The target is a DNA mimic protein DMP19 C-terminal domain-containing protein from Actinoplanes.

Target sequence: MNVIDAVWKRACGHQGGGVGDRHLSALLLVHGAMLNGGAGTAVVGFDPAELRAAVEACEYFGLNGLASLFREIPAAAASADDEERLNAAFQDMDPDGLMVPAAFEDRYAATPEDFDPVAKRRFGRGER

Starting binder sequence: SPAIEALIEEWEQDIAELFEEYPGWSQRQKISAVASMTLRLGFRIGDQIDKETGDTLHRERRRR

Backbone model:
């Protein structure tokens, strides 16, 4: 497993203490809900603090359009029209699903020190 | 292609390991983790296709 994949997997498990790790985890939590069920799933699944953290994480990764969309997620609680609009905007923004992985790789390459080191496990045999 | 099949097998193993390590996750954590790992798989598959064709089409489109 290469370093990029290890950092991503660690963030999915909400591990890692670096500022980049914490932003990635916050981003993936809300972004994953958008992928699975859209703005309606995201609005009921997360506290305002979690949504705010995801917005800040988008900004950290340079995803300002996504940050603006995430600020509007609460509107989906009150309006099916807003939910449909936000879901369409989300799909139009990144139809190939590549935007977040690419932004992560770019940020990691620019500021790798923002992420905790990845231990080299290939030292031992029989380790996973 | 065999390389793409290997990526899918790695993805299956990674998800199994995450669920095994964190059996007490909330449903929202599990769902978001699976979605994120699947998104990363798609990115890796696109990169592998670019390598096999000698093209950078998938990487260039993400900057749009």
């Amino acid at each position: 497993m290469n370093v990029i994949d290890a950092v991503w997997k660690r963030a999915c498990g909400h591990q890692g203490g670096g500022v980049g790790d914490r932003h990635l985890s916050a981003l993936l939590l809300v972004h994953g809900a958008m992928l699975n069920g859209g703005a309606g799933t995201a609005v009921v699944g997360f506290d305002p603090a979690e949504l705010r953290a995801a917005v800040e994480a988008c900004e950290y990764f340079g995803l300002n359009g996504l940050a603006s969309l995430f600020r509007e997620i609460p509107a989906a609680a009150a309006s099916a029209d807003d939910e449909e609009r936000l879901n369409a905007a989300f799909q139009d923004m990144d139809p190939d699903g590549l935007m977040v992985p690419a932004a992560f790789e770019d940020r990691y390459a620019a500021t790798p020190e923002d992420f905790d080191p990845v231990a080299k496990r290939r030292f031992g045999r029989g380790e996973r | 292609s065999p390389a793409i099949e290997a990526l899918i097998e790695e993805w299956e193993q990674d998800i199994a390991e995450l669920f095994e390590e964190y059996p007490g996750w909330s449903q929202r954590q599990k769902i978001s983790a699976v979605a994120s790992m699947t998104l990363r798989l798609g990115f890796r598959i696109g990169d592998q296709i670019d390598k096999e064709t000698g093209d950078t089409l998938h990487r260039e489109r993400r900057r749009r």

All structures and binding outcomes here are computed predictions, not measurements.

What happens when binder Arg44, which lies in helix 2 and forms a salt bridge with target Asp5, is swapped to Glu?

Prediction: The mutant underperforms the starting design in silico, so the start remains the incumbent, the best design so far. No reliable bound arrangement emerges. Placing a negative charge beside target Asp5 probably turns attraction into repulsion.

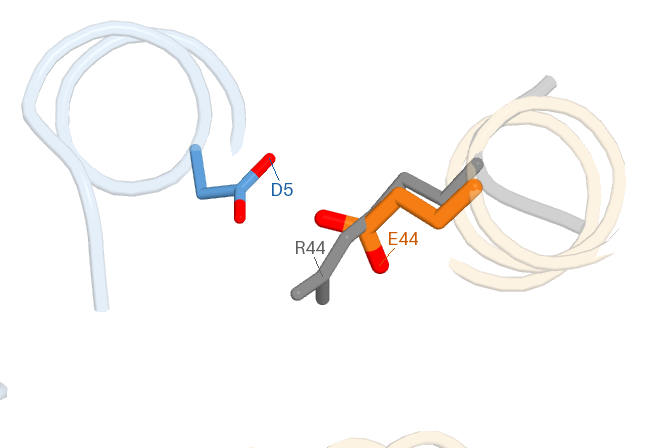
Arg44 to Glu beside target Asp5, with the old side chain in gray, the new one in orange and the target in blue. The close-ups each come from a single predicted structure, whose polar contacts are dashed; the text counts only contacts that most of the models share.

In helix 2, binder Leu39 touches target Trp8, Leu35, Gly97 and Pro101, while binder Phe43 touches target Leu98, Pro101, Ala102 and Glu105. What if both become Gly?

Prediction: Predicted affinity decreases, and the binder's placement becomes uncertain. Glycine removes hydrophobic surface and tends to loosen helices. Either effect could be responsible, at either position.

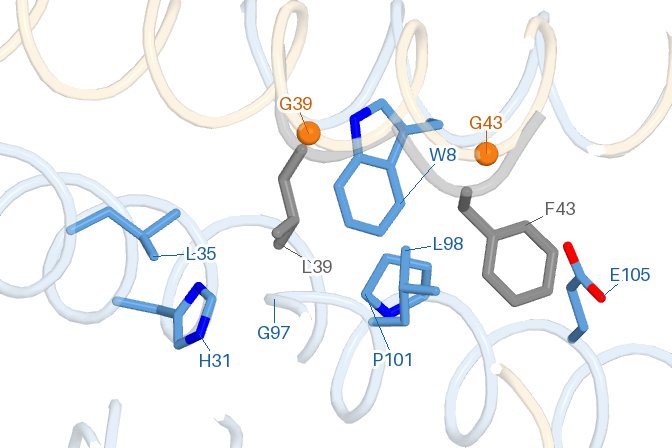
Leu39 to Gly and Phe43 to Gly, with target Trp8, Leu35, Leu98 and Pro101.

Binder Ser36, in helix 2, rests against target Trp8 and Leu28 and has a backbone hydrogen bond to that tryptophan. How does Ser36 to Ile fare?

Prediction: The swap is predicted to be harmless, but is not kept. Ile retains those contacts and adds target Cys12, His31 and Gly32. Binder Arg28 and Ser32 lose hydrogen bonds to the target backbone, which may cancel the extra packing.

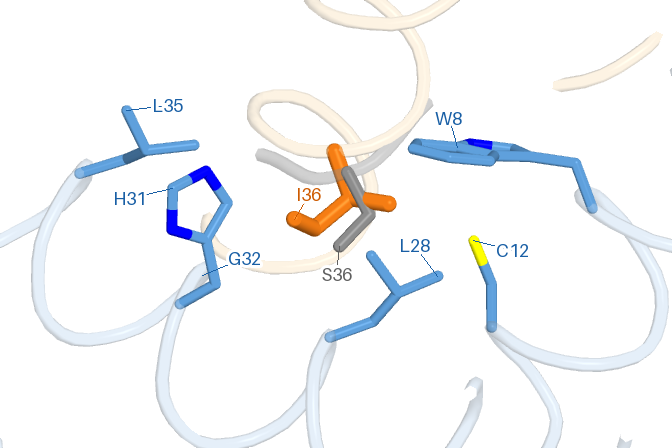
Ser36 to Ile among target Trp8, Cys12, Leu28, His31 and Gly32.

One turn earlier, binder Ser32 touches target Leu29 and Gly32 and hydrogen-bonds to the leucine's backbone. How does Ser32 to Ile fare?

Prediction: Predicted affinity increases greatly, and this mutant becomes the incumbent. Ile gives up the hydrogen bond and covers target Leu29, Gly32 and Ala33. This nonpolar stretch of helix probably suits a hydrophobic side chain better than a hydroxyl, even though a few contacts elsewhere are lost.

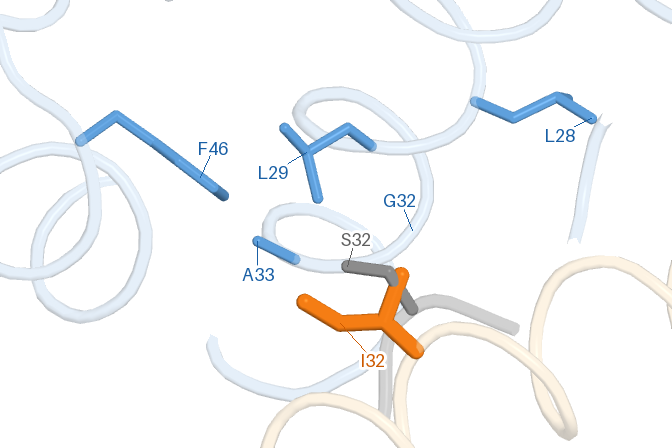
Ser32 to Ile facing target Leu29, Gly32 and Ala33.

Binder Leu18, in helix 1, leans on target Lys9, while binder Arg61, in helix 3, has no consistent partner in the incumbent. What comes of Leu18 to Glu with Arg61 to Leu?

Prediction: The modelled interface deteriorates sharply. The new Glu hydrogen-bonds to the backbone of target Gly13, but target Lys9 loses the leucine's packing and trades its salt bridge with binder Glu17 for one with binder Glu10. That rearrangement may be costly, though neither swap is tested alone.

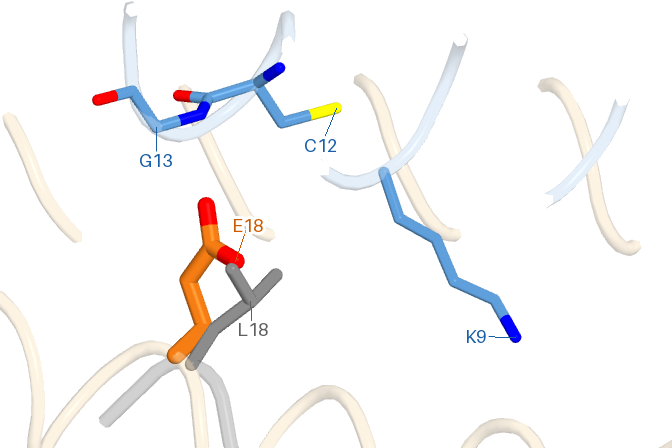
Leu18 to Glu near target Lys9, Cys12 and Gly13.

Binder Ser36 now touches target Leu28 and keeps its backbone hydrogen bond to target Trp8. What does Ser36 to Arg do?

Prediction: It is predicted to be very harmful, leaving no dependable model of the complex. A long, charged side chain probably cannot fit this largely nonpolar spot, where the more compact Ile is tolerated in the starting design.

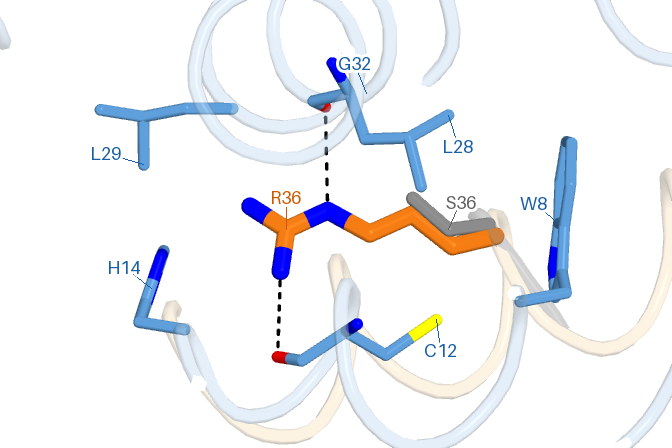
Ser36 to Arg with target Trp8, Cys12, Leu28 and Leu29.

Binder Arg40, in helix 2, lies against target Trp8 and forms salt bridges with target Asp5 and Glu105. What if Arg40 to Asn is paired with Arg61 to Leu, at the unengaged helix 3 position?

Prediction: Predicted affinity decreases steeply, and the new contacts cannot be assigned with confidence. Asn is neutral and probably too short to span the two acids or cover the target's tryptophan, although the second swap may contribute.

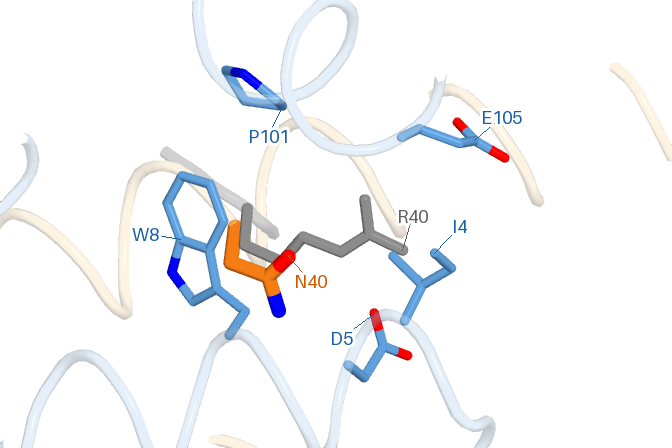
Arg40 to Asn with target Asp5, Trp8 and Glu105.

What about Arg40 to His with Leu18 to Tyr, changing both the residue that bridges target Asp5 and Glu105 and one that rests on target Lys9?

Prediction: The mutant underperforms by a wide margin in silico and finds no well-defined position on the target. His, shorter and mostly uncharged, may fail to replace the arginine's interactions, or Tyr may crowd its neighbours. The two effects cannot be separated.

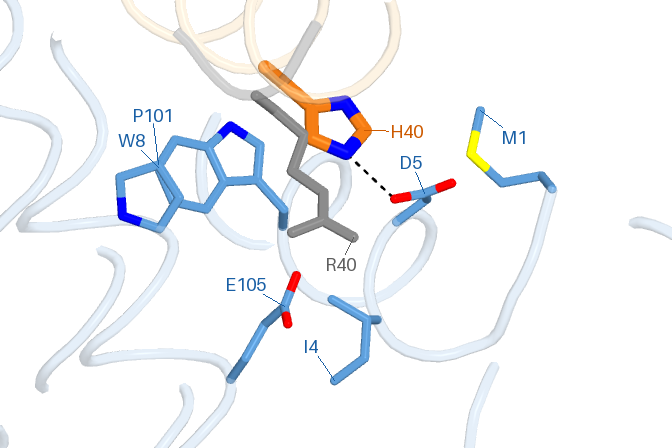
Arg40 to His with target Asp5, Trp8, Pro101 and Glu105.

Binder Leu39 sits among target Trp8, Leu35, Gly97 and Pro101. What is the effect of Leu39 to Tyr?

Prediction: The modelled interface deteriorates. Tyr keeps those neighbours, reaches target His31 and Val100, and hydrogen-bonds to target Asp94 and the Val100 backbone. However, binder Ser36 loses touch with target Leu28, suggesting that the ring's bulk disturbs the fit nearby.

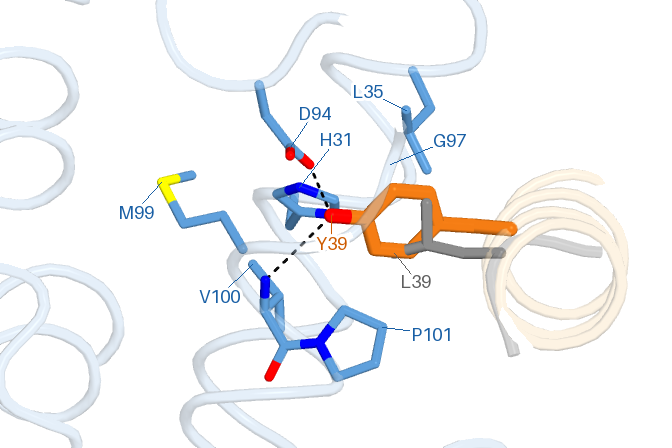
Leu39 to Tyr among target His31, Leu35, Asp94, Val100 and Pro101.

Binder Arg44 still lies against target Asp5 and pairs with its charge. What follows from Arg44 to Leu?

Prediction: Predicted affinity is essentially unchanged, and the incumbent stays. Leu only grazes target Asp5, so the salt bridge appears dispensable. The earlier penalty for Glu here therefore more likely reflects repulsion than the loss of Arg.

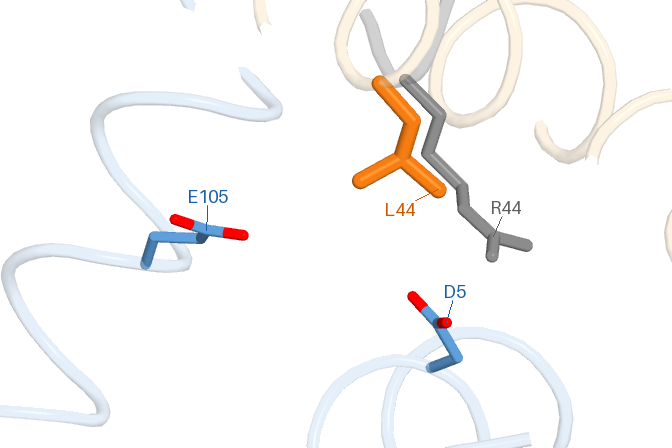
Arg44 to Leu near target Asp5 and Glu105.

How does the pocket formed by target Trp8, Leu35, Gly97 and Pro101 respond when its occupant, binder Leu39, is swapped to Phe?

Prediction: The swap is predicted to be strongly harmful. Phe keeps the leucine's partners and adds target His31, so the contacts alone do not explain the drop. Both aromatic rings may be the wrong shape for this pocket, with the hydrogen bonds of Tyr perhaps offering partial compensation.

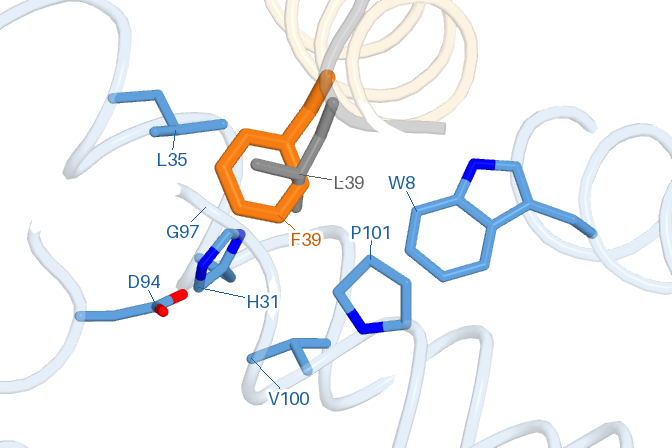
Leu39 to Phe among target Trp8, His31, Leu35 and Pro101.

Binder Glu17, in helix 1, forms a salt bridge with target Lys9, as binder Arg40 does with target Asp5 and Glu105. What happens with Glu17 to Asp plus Arg40 to Tyr?

Prediction: Predicted affinity decreases greatly. Tyr hydrogen-bonds to both target acids and meets target Trp8, Pro101 and Phe104, while the shorter Asp makes no lasting contact. Binder Asp47 also ends up near the like-charged target Glu105. Losing salt bridges at both positions may outweigh the new packing, but neither swap can be singled out.

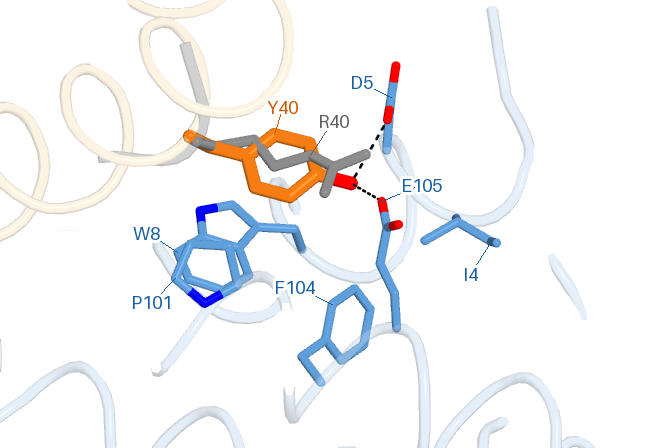
Arg40 to Tyr with target Asp5, Trp8, Phe104 and Glu105.

Binder Tyr22, in the loop after helix 1, covers target Gly13 and hydrogen-bonds to its backbone and to target Gln15. What does Tyr22 to Thr do?

Prediction: This mutant underperforms in silico. Thr has no stable hold on the target, and binder Leu18 shifts from target Lys9 to Cys12. The branched side chain may reshape the loop without making up for the lost contacts.

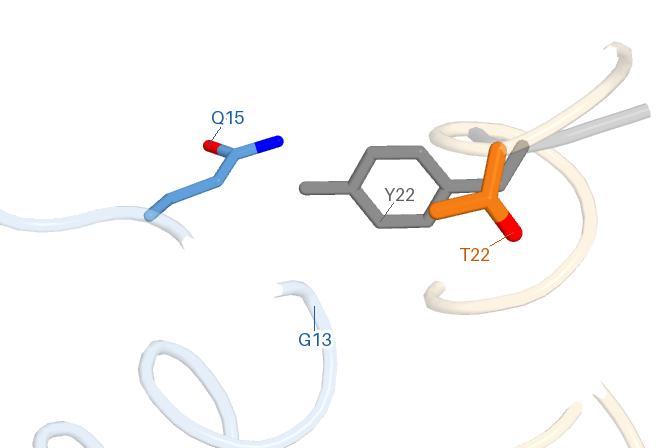
Tyr22 to Thr near target Gly13 and Gln15.

Binder Arg40 touches target Trp8 while bridging target Asp5 and Glu105. What does Arg40 to Trp do?

Prediction: The modelled interface improves, giving a new incumbent that carries both Ile32 and Trp40. The indole spreads over target Ile4, Asp5, Trp8, Pro101 and Phe104 and hydrogen-bonds to that Asp. Burying this broad, mostly hydrophobic surface plausibly more than repays the lost salt bridges.

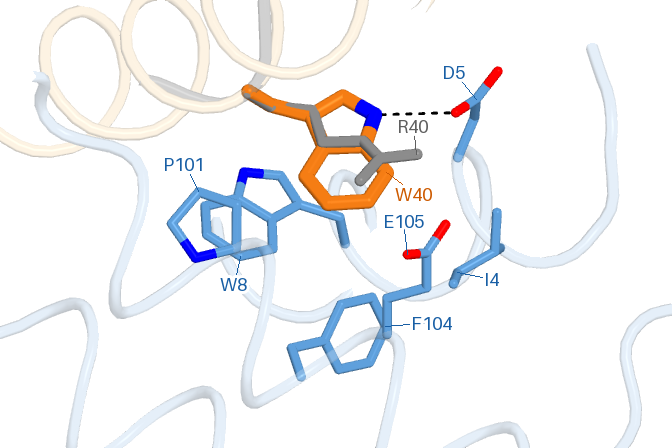
Arg40 to Trp with target Ile4, Asp5, Trp8, Pro101 and Phe104.

In this incumbent, binder Ser36 makes only its backbone hydrogen bond to target Trp8. What is the result of Ser36 to Met?

Prediction: Predicted affinity decreases. Met keeps the bond and presses against target Trp8, Leu28, His31 and Gly32, while binder Ala35 parts from target Leu35. As with Arg, the side chain may be too long for the available space.

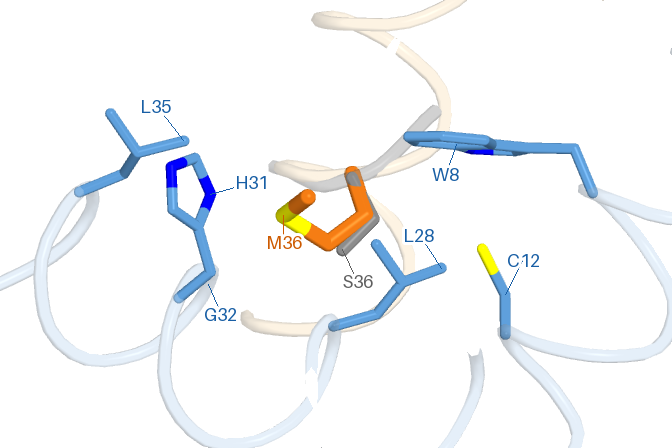
Ser36 to Met among target Trp8, Leu28, His31 and Gly32.

Binder Leu18 touches target Lys9, and binder Arg62, in helix 3, lies on target Leu98 and Ala102 with a salt bridge to target Glu105. How do Leu18 to Ile and Arg62 to Leu fare together?

Prediction: The modelled interface deteriorates severely. Ile no longer engages the target reliably, and the new Leu keeps the nonpolar contacts but cannot form the salt bridge. Either loss, or both, could account for the result.

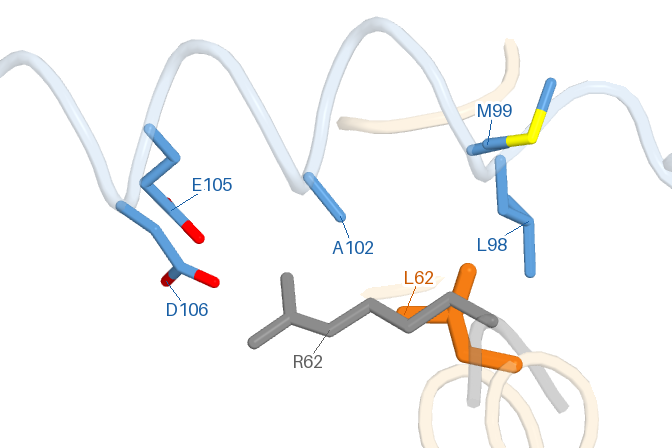
Arg62 to Leu with target Leu98, Ala102 and Glu105.

Binder Glu17 pairs with target Lys9, and binder Ile32 covers target Leu29, Gly32 and Ala33. What if Glu17 to Asp is combined with Ile32 to Phe?

Prediction: The mutant underperforms heavily in silico. Asp keeps the salt bridge this time, while Phe leaves target Leu29 and extends to target Asn36, Thr41 and Phe46. The ring may be too large where the helices meet, although Asp, present in another poorly ranked mutant, could share the blame.

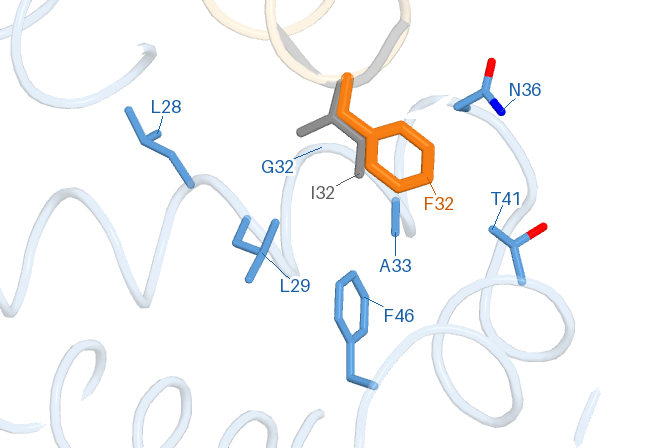
Ile32 to Phe with target Leu29, Gly32, Ala33, Asn36 and Phe46.

Binder Asp14, in helix 1, sits against target Lys9 in a salt bridge. What comes of Asp14 to Asn?

Prediction: The swap is predicted to be harmless, with no clear gain, so the incumbent stands. Asn stays against the lysine and forms a hydrogen bond, apparently an adequate substitute for the charge pair.

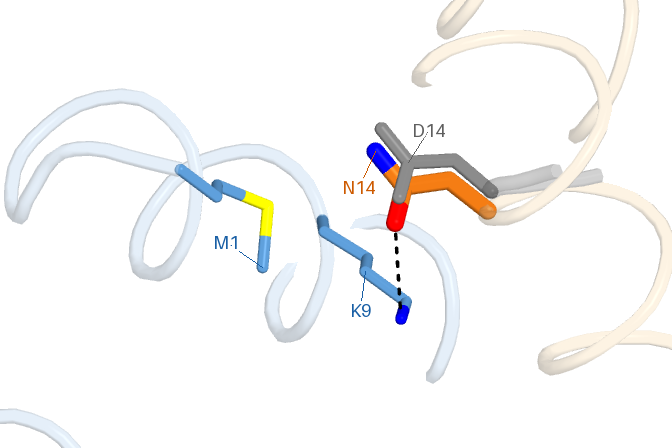
Asp14 to Asn near target Met1 and Lys9.

What if Asp14 to Asn, at that same salt bridge to target Lys9, is joined by Tyr22 to Asn, where the binder's ring now touches only target Gly13?

Prediction: The pair outperforms the incumbent in silico and replaces it. Binder Asn14 again hydrogen-bonds to target Lys9, while binder Asn22 scarcely reaches target Gly13. Binder Glu10 gains packing and a hydrogen bond to the backbone of target Met1, and binder Leu18 adds target Cys12. Since Asp14 to Asn is neutral alone, the gain seems to need Tyr22 to Asn, by itself or in combination. Its own contacts do not explain this; Asn may permit a loop shape that Thr does not.

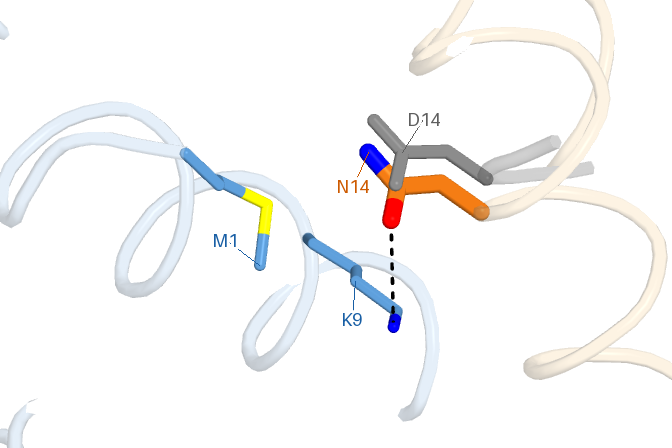
Asp14 to Asn in the double mutant, with target Met1 and Lys9.

Which design ranks highest overall? It is the one combining Asp14 to Asn, Tyr22 to Asn, Ser32 to Ile and Arg40 to Trp, which far outperforms the start in silico and has a confidently modelled interface.

Its sequence: SPAIEALIEEWEQNIAELFEENPGWSQRQKIIAVASMTLWLGFRIGDQIDKETGDTLHRERRRR

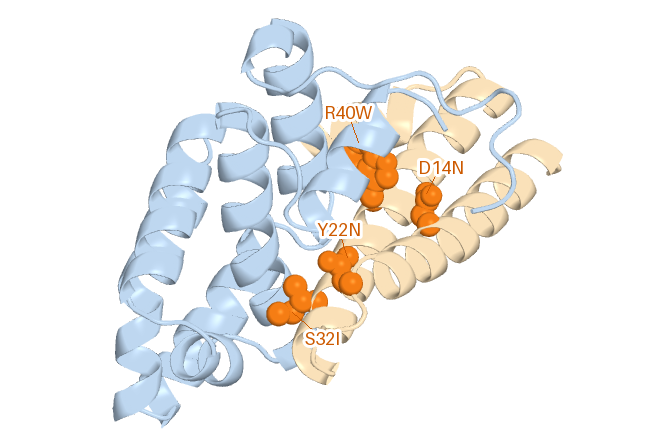
The whole final complex, with the target in pale blue, the binder in pale orange and the side chains that differ from the start as orange spheres.

What does this target want from a binder? The predictions favor a hydrophobic face on binder helix 2, with each side chain sized to its site. The clearest gains come from Ile32, against target Leu29, Gly32 and Ala33, and from Trp40, which covers the patch around target Trp8 while hydrogen-bonding to target Asp5. Between them, binder position 39 favors Leu over Phe or Tyr, and position 36 accepts Ser or Ile but disfavors the longer Met and Arg. Binder Phe43 extends this face over target Pro101 and Ala102, and stripping it and binder Leu39 to Gly is predicted to be harmful.

Around that core, the predictions favor keeping binder Glu17 and Leu18 at target Lys9, and binder Arg62 at target Glu105, though this evidence comes only from paired swaps. Binder position 14 takes Asp or Asn, and loop position 22 favors Asn, at least alongside Asn14, while Thr is disfavored. Binder position 44 can lose its positive charge, but an acid there, facing target Asp5, is best avoided. So is bulk added merely to touch more of the target, since several mutants gain contacts while their predicted affinity decreases.